Biochemist: The target is a cyclophilin-like domain-containing protein from Micrococcales, and its site mixes methionine and aromatic side chains with charged groups and exposed backbone. How does a small helical binder cover the greasy parts while satisfying the polar ones?

The target sequence is: MTTNSSEATRIVLEIEGVEVTAHLDGSATSASLLAWLPLTLPFRDMGGQEKLADLGDALSLDGAPSRSDARSRTIGYYSPARSLVLYYEYVGAFAGIVPLGSFDDVEPVRDLADGTHVTLRLATHSTSAFAKGPHHDNS

The starting minibinder is: SPKAIDEAIKRLHAKVKNKEKITEKDLEEALKQLEKEYEEYGDLSESQYEYYKLYLINMALHQ

The two are predicted to dock like this:
């Protein structure tokens, strides 16, 4: 049977007070990112196709594909540069792209200005009323 | 606003989307544009320059 690391996890991308619902898959790579949440990073545009932030450290590549494409609304990890990536256009299959999950609304990501900080955090169990709801107790 | 190197990258991605190989000449032209962006226009930091360079090389060699 698969462990908790194989289950999808709901997270939030918080962009200047706007919350974008997102999900991380159950991969080891995603689990290593989850262990760092909440995480606040400045993002910048690259290529007119993606917003990226430097992570500072490597995520796990255990079981990761050697290459992948990325469609719009994909959350990815680009292993050669150790960057977290929010794709808003299709990117063809290249070595080093590790898909981690997806986000629900492309426009707040497409509209990010360079240098804008985005906070990635676990979603709360409650969906009511909280603009910045209680965080998950496991930090 | 888009940088000229971003337009070069979009052209390479269009080739991949169309199932075309990125040739050695394609890579050389993109790297020339990157050098120009960094040295002449001065609108990239050293870390941005190195990110773009790694990205271009990886995209061309591991397609």
């Amino acid at each position: 049977m698969t462990t908790n690391s194989s289950e999808a996890t709901r997270i939030v991308l918080e962009i200047e007070g706007v919350e974008v619902t997102a999900h991380l898959d159950g991969s080891a790579t995603s689990a290593s990112l989850l262990a760092w949440l909440p995480l606040t990073l400045p993002f910048r545009d690259m290529g007119g196709q993606e917003k990226l932030a430097d992570l500072g450290d490597a995520l796990s590549l255990d079981g990761a594909p050697s290459r992948s494409d990325a469609r719009s609304r994909t959350i990815g990890y680009y292993s050669p540069a150790r960057s977290l990536v929010l794709y808003y256009e299709y990117v063809g299959a290249f070595a080093g792209i590790v898909p981690l999950g997806s986000f629900d609304d492309v426009e707040p990501v497409r509209d990010l200005a360079d240098g804008t900080h985005v906070t990635l955090r676990l979603a709360t169990h409650s969906t009511s009323a909280f603009a910045k709801g209680p965080h998950h107790d496991n930090s | 606003s888009p940088k000229a190197i971003d337009e070069a990258i979009k052209r390479l991605h269009a080739k991949v989307k169309n199932k075309e190989k990125i040739t050695e000449k394609d890579l050389e032209e993109a790297l020339k544009q990157l050098e120009k962006e960094y040295e002449e226009y001065g609108d990239l930091s050293e870390s941005q320059y190195e990110y773009y360079k790694l990205y271009l090389i990886n995209m061309a060699l591991h397609q």

Structural biologist: We can take it step by step, with each set of mutations made in the working design, the best binder so far. All the structures and binding effects here are computed, and none is measured.

Biochemist: The first step is Asp6→Ala + Leu54→Phe + Tyr55→Phe. On the target, Asp6 hydrogen-bonds to the Gly47 backbone, Leu54 touches Pro80 and Ala81, and Tyr55 lies against Met46 and Tyr78 while bonding to Gln49.

Structural biologist: Together they are predicted to impair binding severely, and no reliable bound arrangement emerges. Two hydrogen-bonding groups disappear and a bulky ring arrives, so no single mutation can be blamed.

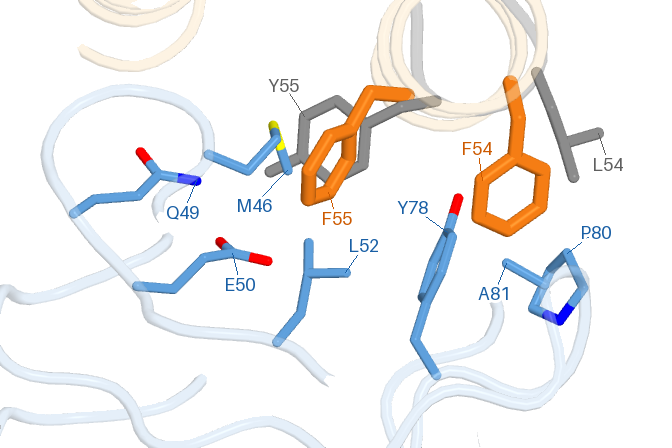
Tyr55→Phe and Leu54→Phe overlaid on the earlier pose, with old side chains gray, new ones orange, and target residues, including Met46, Tyr78 and Pro80, blue. Dashes in these pictures mark polar contacts in a single prediction; some don't hold up in repeat predictions, and the text doesn't count them.

Biochemist: What about Ile9→Tyr? This first-helix isoleucine only grazes the target's Met46, Gly47 and Gln49.

Structural biologist: Predicted affinity is far lower, and the binder's placement becomes uncertain. The ring may be too large for the space.

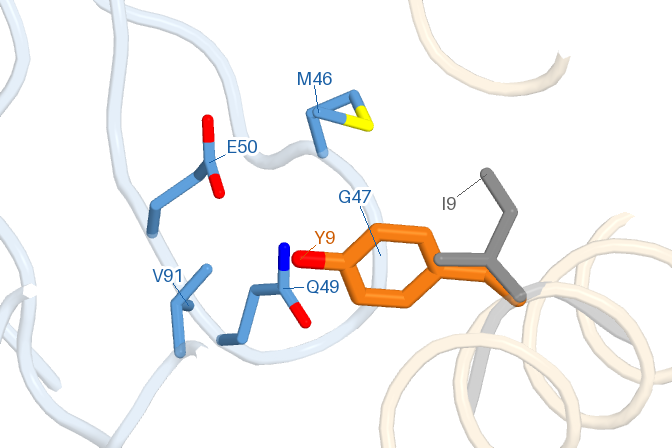
Ile9→Tyr overlaid on the earlier pose, near target Met46, Gly47 and Gln49.

Biochemist: And Ile9→Val, a smaller side chain at that same light contact?

Structural biologist: This too is predicted to be very damaging, with no convincing complex. Since both larger and smaller residues fare badly, isoleucine may provide a particular fit, perhaps within the binder itself. Its sparse target contacts don't explain it.

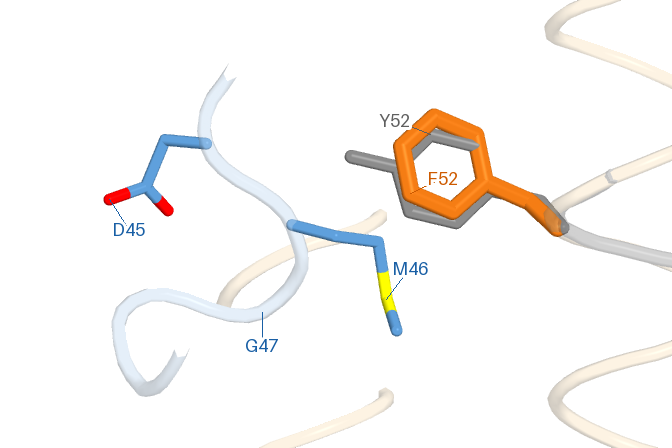
Tyr52→Phe overlaid on the earlier pose, near target Asp45, Met46 and Gly47.

Biochemist: To keep the order straight, Tyr52→Phe comes between those two isoleucine steps. That third-helix tyrosine rests on the target's Met46.

Structural biologist: Removing its hydroxyl is predicted to impair binding greatly, leaving no dependable pose. Phenylalanine keeps the ring, so the Met46 contact alone doesn't account for that. The starting sequence remains the working design, as it does after Ile9→Val.

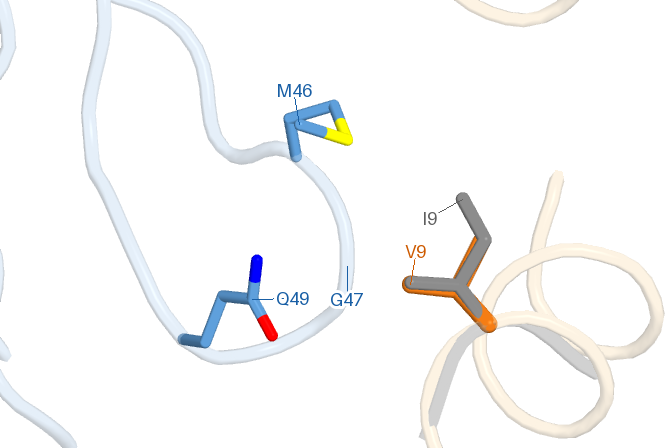
Ile9→Val overlaid on the earlier pose, near target Met46, Gly47 and Gln49.

Biochemist: Next is Pro2→Lys, in the binder's opening loop, where proline has no lasting contact with the target.

Structural biologist: It is predicted to improve binding and is carried forward. Lys2 hydrogen-bonds to the backbone of the target's Asp45. Proline has no hydrogen-bond donor, so lysine probably adds an attachment at a previously idle end.

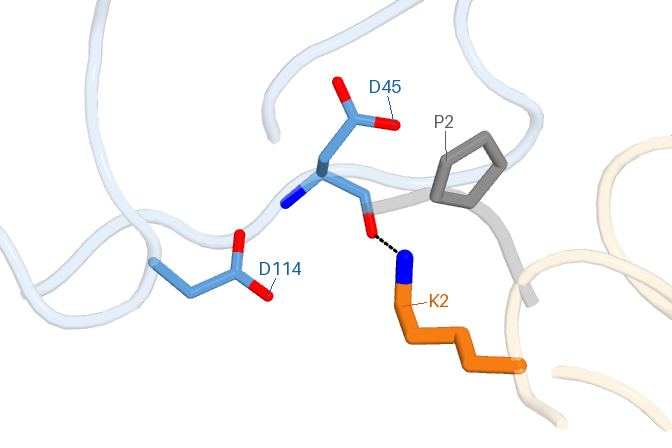
Pro2→Lys near target Asp45 and Asp114, with the old binder overlaid on the new pose.

Biochemist: What of Glu37→Ala + Ser45→Asp? They sit in the second helix and the following loop, and neither original residue steadily touches the target.

Structural biologist: Predicted affinity is higher, and both join the working design. The binder's new Asp45 forms a salt bridge with the target's Arg44, which also gains a hydrogen bond from binder Ser47. Ala37 stays out of contact. Charge pairing is a plausible reason, though the mutations aren't separated.

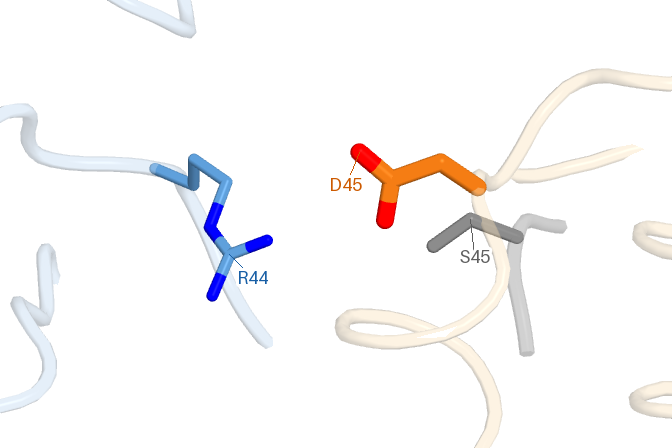
Ser45→Asp beside target Arg44.

Biochemist: Then His13→Arg + Ser47→Glu. His13, in the first helix, hydrogen-bonds to target Gln49 and touches Phe94, while Ser47, in the third, has that bond to Arg44.

Structural biologist: The pair is predicted to impair binding and is dropped. Arg13 keeps both partners and adds target Val91 and a salt bridge to Glu50. However, Glu47 loses the Arg44 bond and approaches the target's like-charged Asp54, while binder Asn58 loses hydrogen bonds to target Tyr78 and Ala95. Those costs may outweigh the new bridge.

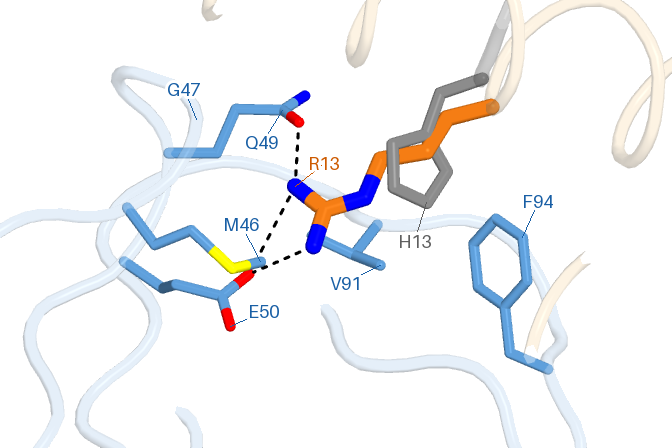
His13→Arg among target Gln49, Glu50, Val91 and Phe94.

Biochemist: How about Lys10→Arg + His13→Arg + Ser47→Glu? That is the same pair plus a change at first-helix Lys10, which leans on the target's Gly48.

Structural biologist: This combination is predicted to be advantageous, and all three are kept. Arg10 hydrogen-bonds to the target's Gly47 backbone and lies against Gln49, while Arg13 again pairs with target Glu50. Glu47 now has no steady contact, and binder Asn58 still loses its bonds. Only Arg10 distinguishes this from the previous step, so it makes the difference in this setting, probably by using its guanidinium group to grip exposed backbone.

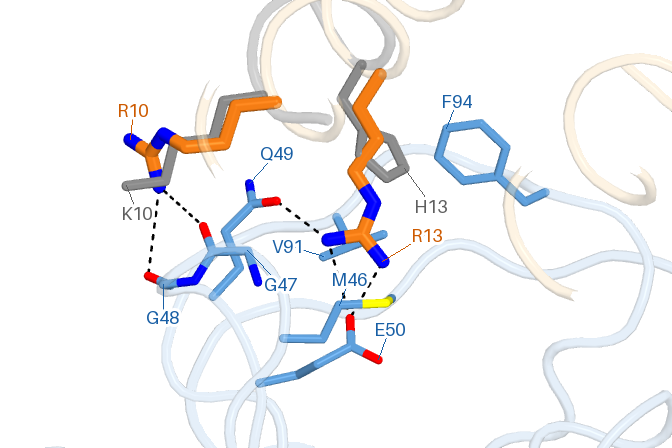
His13→Arg and Lys10→Arg with target Gly47, Gln49, Glu50 and Phe94.

Biochemist: Now Asp6→Ser + Arg13→Val + Tyr52→Ile. Asp6 holds target Gly47, Arg13 has the contacts just described, and Tyr52 now bonds to the target's Asp45 backbone besides touching Met46.

Structural biologist: Predicted affinity is much lower, and the binder sits differently. Ser6 loses contact, Val13 meets target Ala81, and Ile52 only brushes target Tyr78. Removing several polar anchors together probably lets the binder shift.

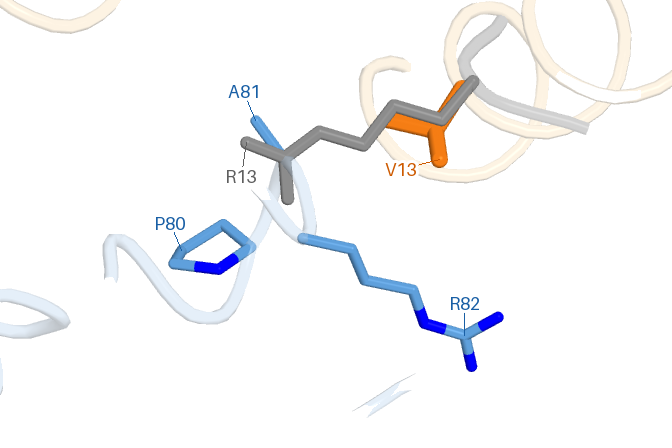
Arg13→Val near target Pro80, Ala81 and Arg82, with the old binder overlaid on the new pose.

Biochemist: What happens with Asp6→Ile + Leu54→Ile? Asp6 bonds to target Gly47 but lies near the target's negative Asp45, and third-helix Leu54 touches target Ala81.

Structural biologist: They are predicted to be highly damaging, and the binder finds no settled position. Isoleucine cannot replace aspartate's side-chain hydrogen bonding, but either mutation could contribute.

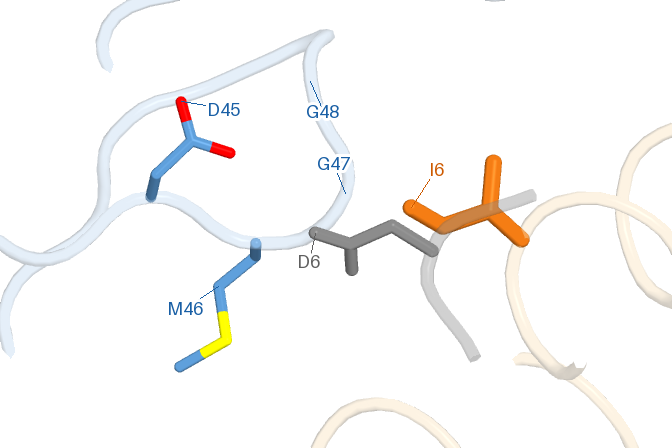
Asp6→Ile beside target Asp45, Met46, Gly47 and Gly48.

Biochemist: And Leu54→Ile alone, at that contact with Ala81?

Structural biologist: Predicted affinity is lower, so leucine stays. Ile54 touches target Pro80 and Ala81, but binder Tyr51 trades its hydrogen bond to target Ser83 for one to Glu50. Branching close to the backbone may alter how the helix seats.

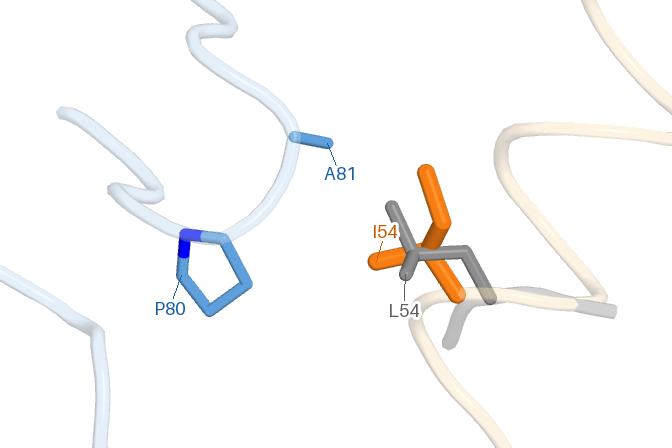
Leu54→Ile against target Pro80 and Ala81.

Biochemist: Take His62→Gly, near the end of the third helix. Histidine rests on target Ala95, and its backbone hydrogen-bonds to target Arg67.

Structural biologist: That is predicted to impair binding sharply, with no trustworthy pose. Glycine removes the side-chain contact and may fray the helix that positions the backbone bond.

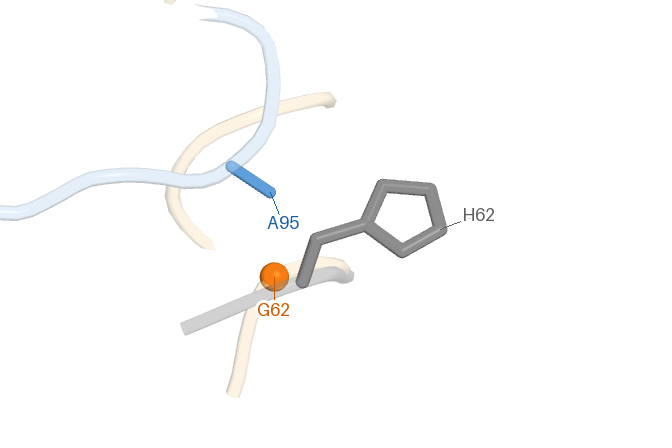
His62→Gly overlaid on the earlier pose, beside target Ala95.

Biochemist: What about Lys17→Tyr + Tyr52→Phe + His62→Asp? First-helix Lys17 touches target Tyr90, Tyr52 engages target Asp45 and Met46, and His62 meets target Arg67 and Ala95.

Structural biologist: The set is predicted to be very damaging, despite attractive new contacts. Tyr17 bonds to the backbone of target Tyr90 and Gly92, and Asp62 forms a salt bridge with target Arg67. Phe52 keeps Met46 but loses the backbone bond. It is a reasonable suspect, given how it fares alone.

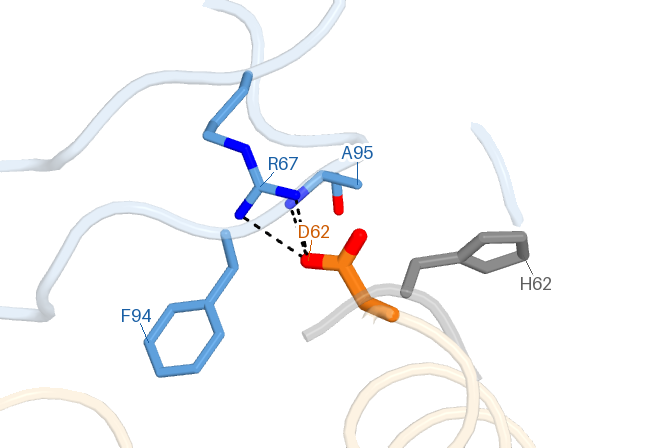
His62→Asp with target Arg67, Phe94 and Ala95.

Biochemist: How does Arg13→Tyr fare? Arginine makes polar bonds to the target's Gln49 and Glu50 and lies across Val91 and Phe94.

Structural biologist: Predicted affinity is far lower, and the docking becomes unclear. A rigid, neutral ring probably cannot reproduce arginine's combination of reach and charge.

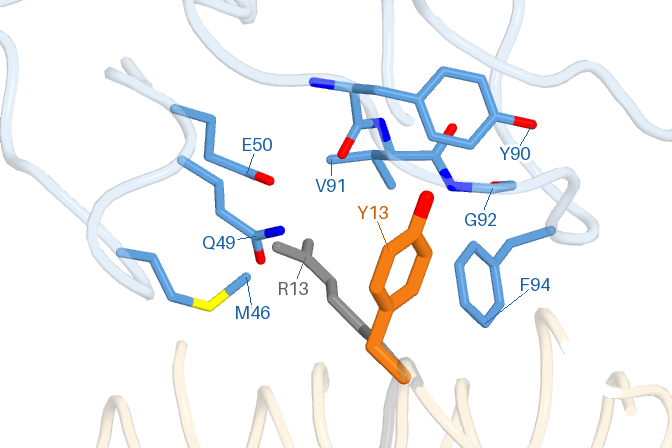
Arg13→Tyr overlaid on the earlier pose, near target Gln49, Glu50, Val91 and Phe94.

Biochemist: And Val16→Ile, where the first helix meets the target's Phe94?

Structural biologist: It is predicted to be tolerated, with essentially no change, and the working design keeps valine. Isoleucine touches the same ring, so the extra carbon seems to add little.

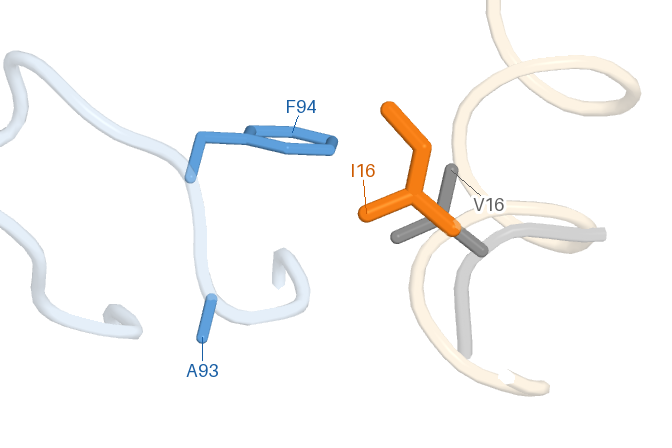
Val16→Ile beside target Ala93 and Phe94.

Biochemist: Next, Tyr55→Arg. This third-helix ring sits against the target's Met46 and Tyr78.

Structural biologist: Arginine is predicted to impair binding severely, and no well-defined complex appears. It probably puts a charge, costly to strip of water, where an aromatic face suits the surface.

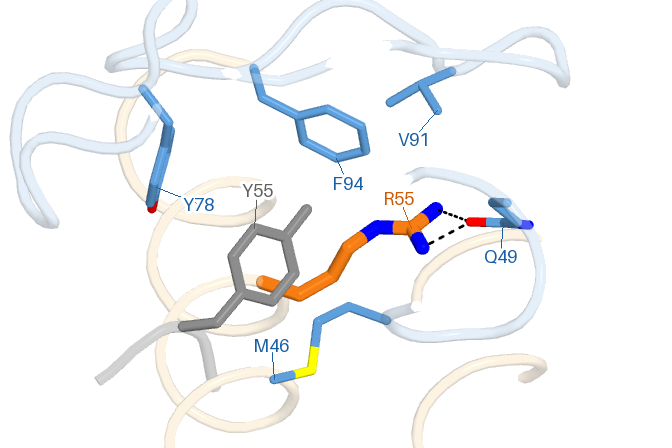
Tyr55→Arg among target Met46, Gln49, Tyr78 and Phe94.

Biochemist: What of Lys2→Gly + Leu54→Ile? Lys2 now has both a backbone hydrogen bond and a salt bridge to the target's Asp45, and Leu54 touches target Ala81.

Structural biologist: Predicted affinity is much lower, without a reliable placement. Ile54 alone costs less, which suggests that losing the lysine adds to the harm.

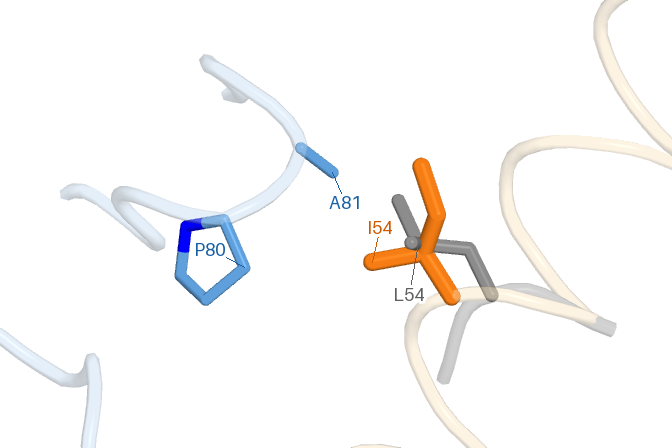
Leu54→Ile with target Pro80 and Ala81.

Biochemist: Consider Asp6→Asn. The aspartate bonds to target Gly47, with the target's own Asp45 close by.

Structural biologist: It is predicted to be strongly damaging, leaving the pose unresolved. One might expect relief from repulsion, so the contacts don't explain this. Perhaps the carboxylate is the better hydrogen-bond acceptor, or it organizes nearby basic residues on the binder.

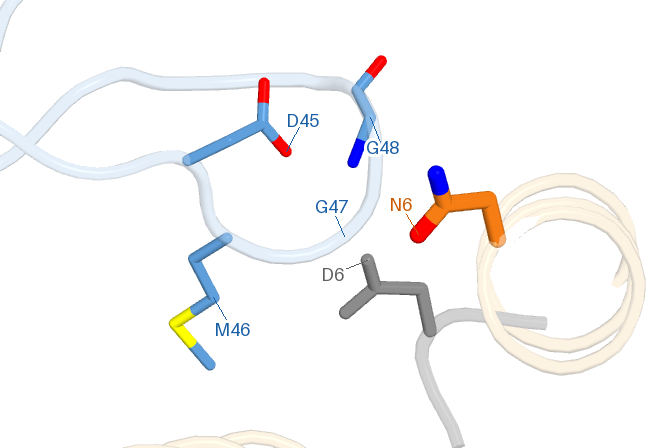
Asp6→Asn near target Asp45, Gly47 and Gly48.

Biochemist: And Arg10→Ile? Arginine bonds to the target's Gly47 backbone and lies against Gln49.

Structural biologist: That is predicted to impair binding greatly. Ile10 only skims those two residues, probably because it is shorter and has no side-chain donor.

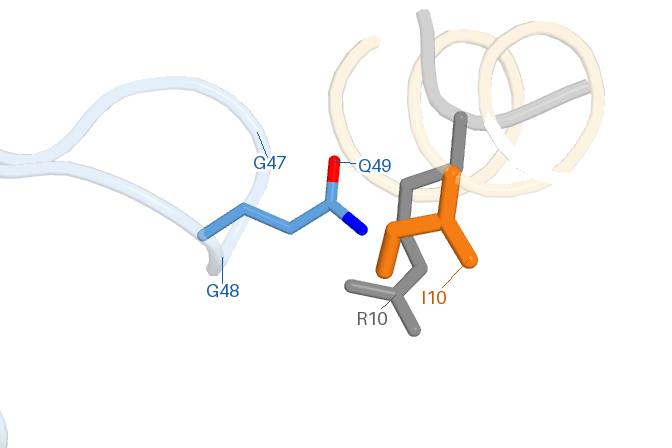
Arg10→Ile beside target Gly47, Gly48 and Gln49.

Biochemist: Which design comes out best overall?

Structural biologist: The one carrying Pro2→Lys + Lys10→Arg + His13→Arg + Glu37→Ala + Ser45→Asp + Ser47→Glu. Its predicted affinity is far higher than the starting design's, and its interface is modelled with confidence.

Its sequence is: SKKAIDEAIRRLRAKVKNKEKITEKDLEEALKQLEKAYEEYGDLDEEQYEYYKLYLINMALHQ

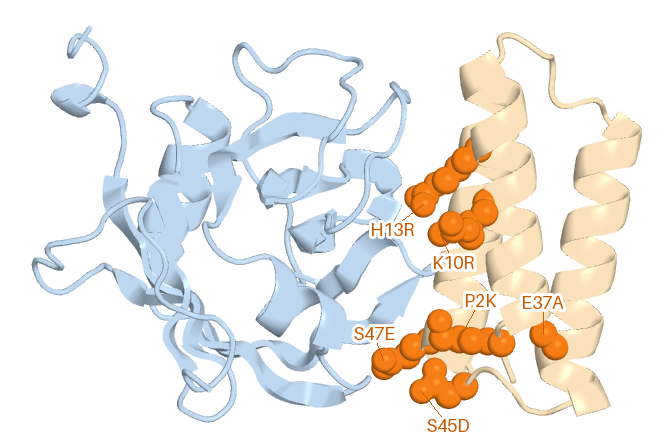
The whole final complex, with the target pale blue, the binder pale orange, and side chains that differ from the start as orange spheres.

Biochemist: So what does this target want from a binder?

Structural biologist: The predictions favor an aromatic center with polar anchors around it. The binder's Tyr51, Tyr52 and Tyr55 gather on target Met46, with Tyr52 keeping its hydroxyl. Leu54 covers target Ala81, Met59 and either valine or isoleucine at position 16 cover target Phe94, and His62 rests on target Ala95.

Around that center, they favor long, basic side chains: Lys2 for target Asp45, Arg10 for the target's Gly47 backbone and, alongside Arg10, Arg13 for target Glu50. Acidic residues suit position 6, also at Gly47, and probably position 45, facing target Arg44.

They disfavor resizing binder Ile9, neutralizing Asp6, shortening Arg10, or placing tyrosine at 13, isoleucine at 54, arginine at 55 or glycine at 62. Even conservative mutations can carry a large predicted cost, and new contacts need not repay the loss of existing ones.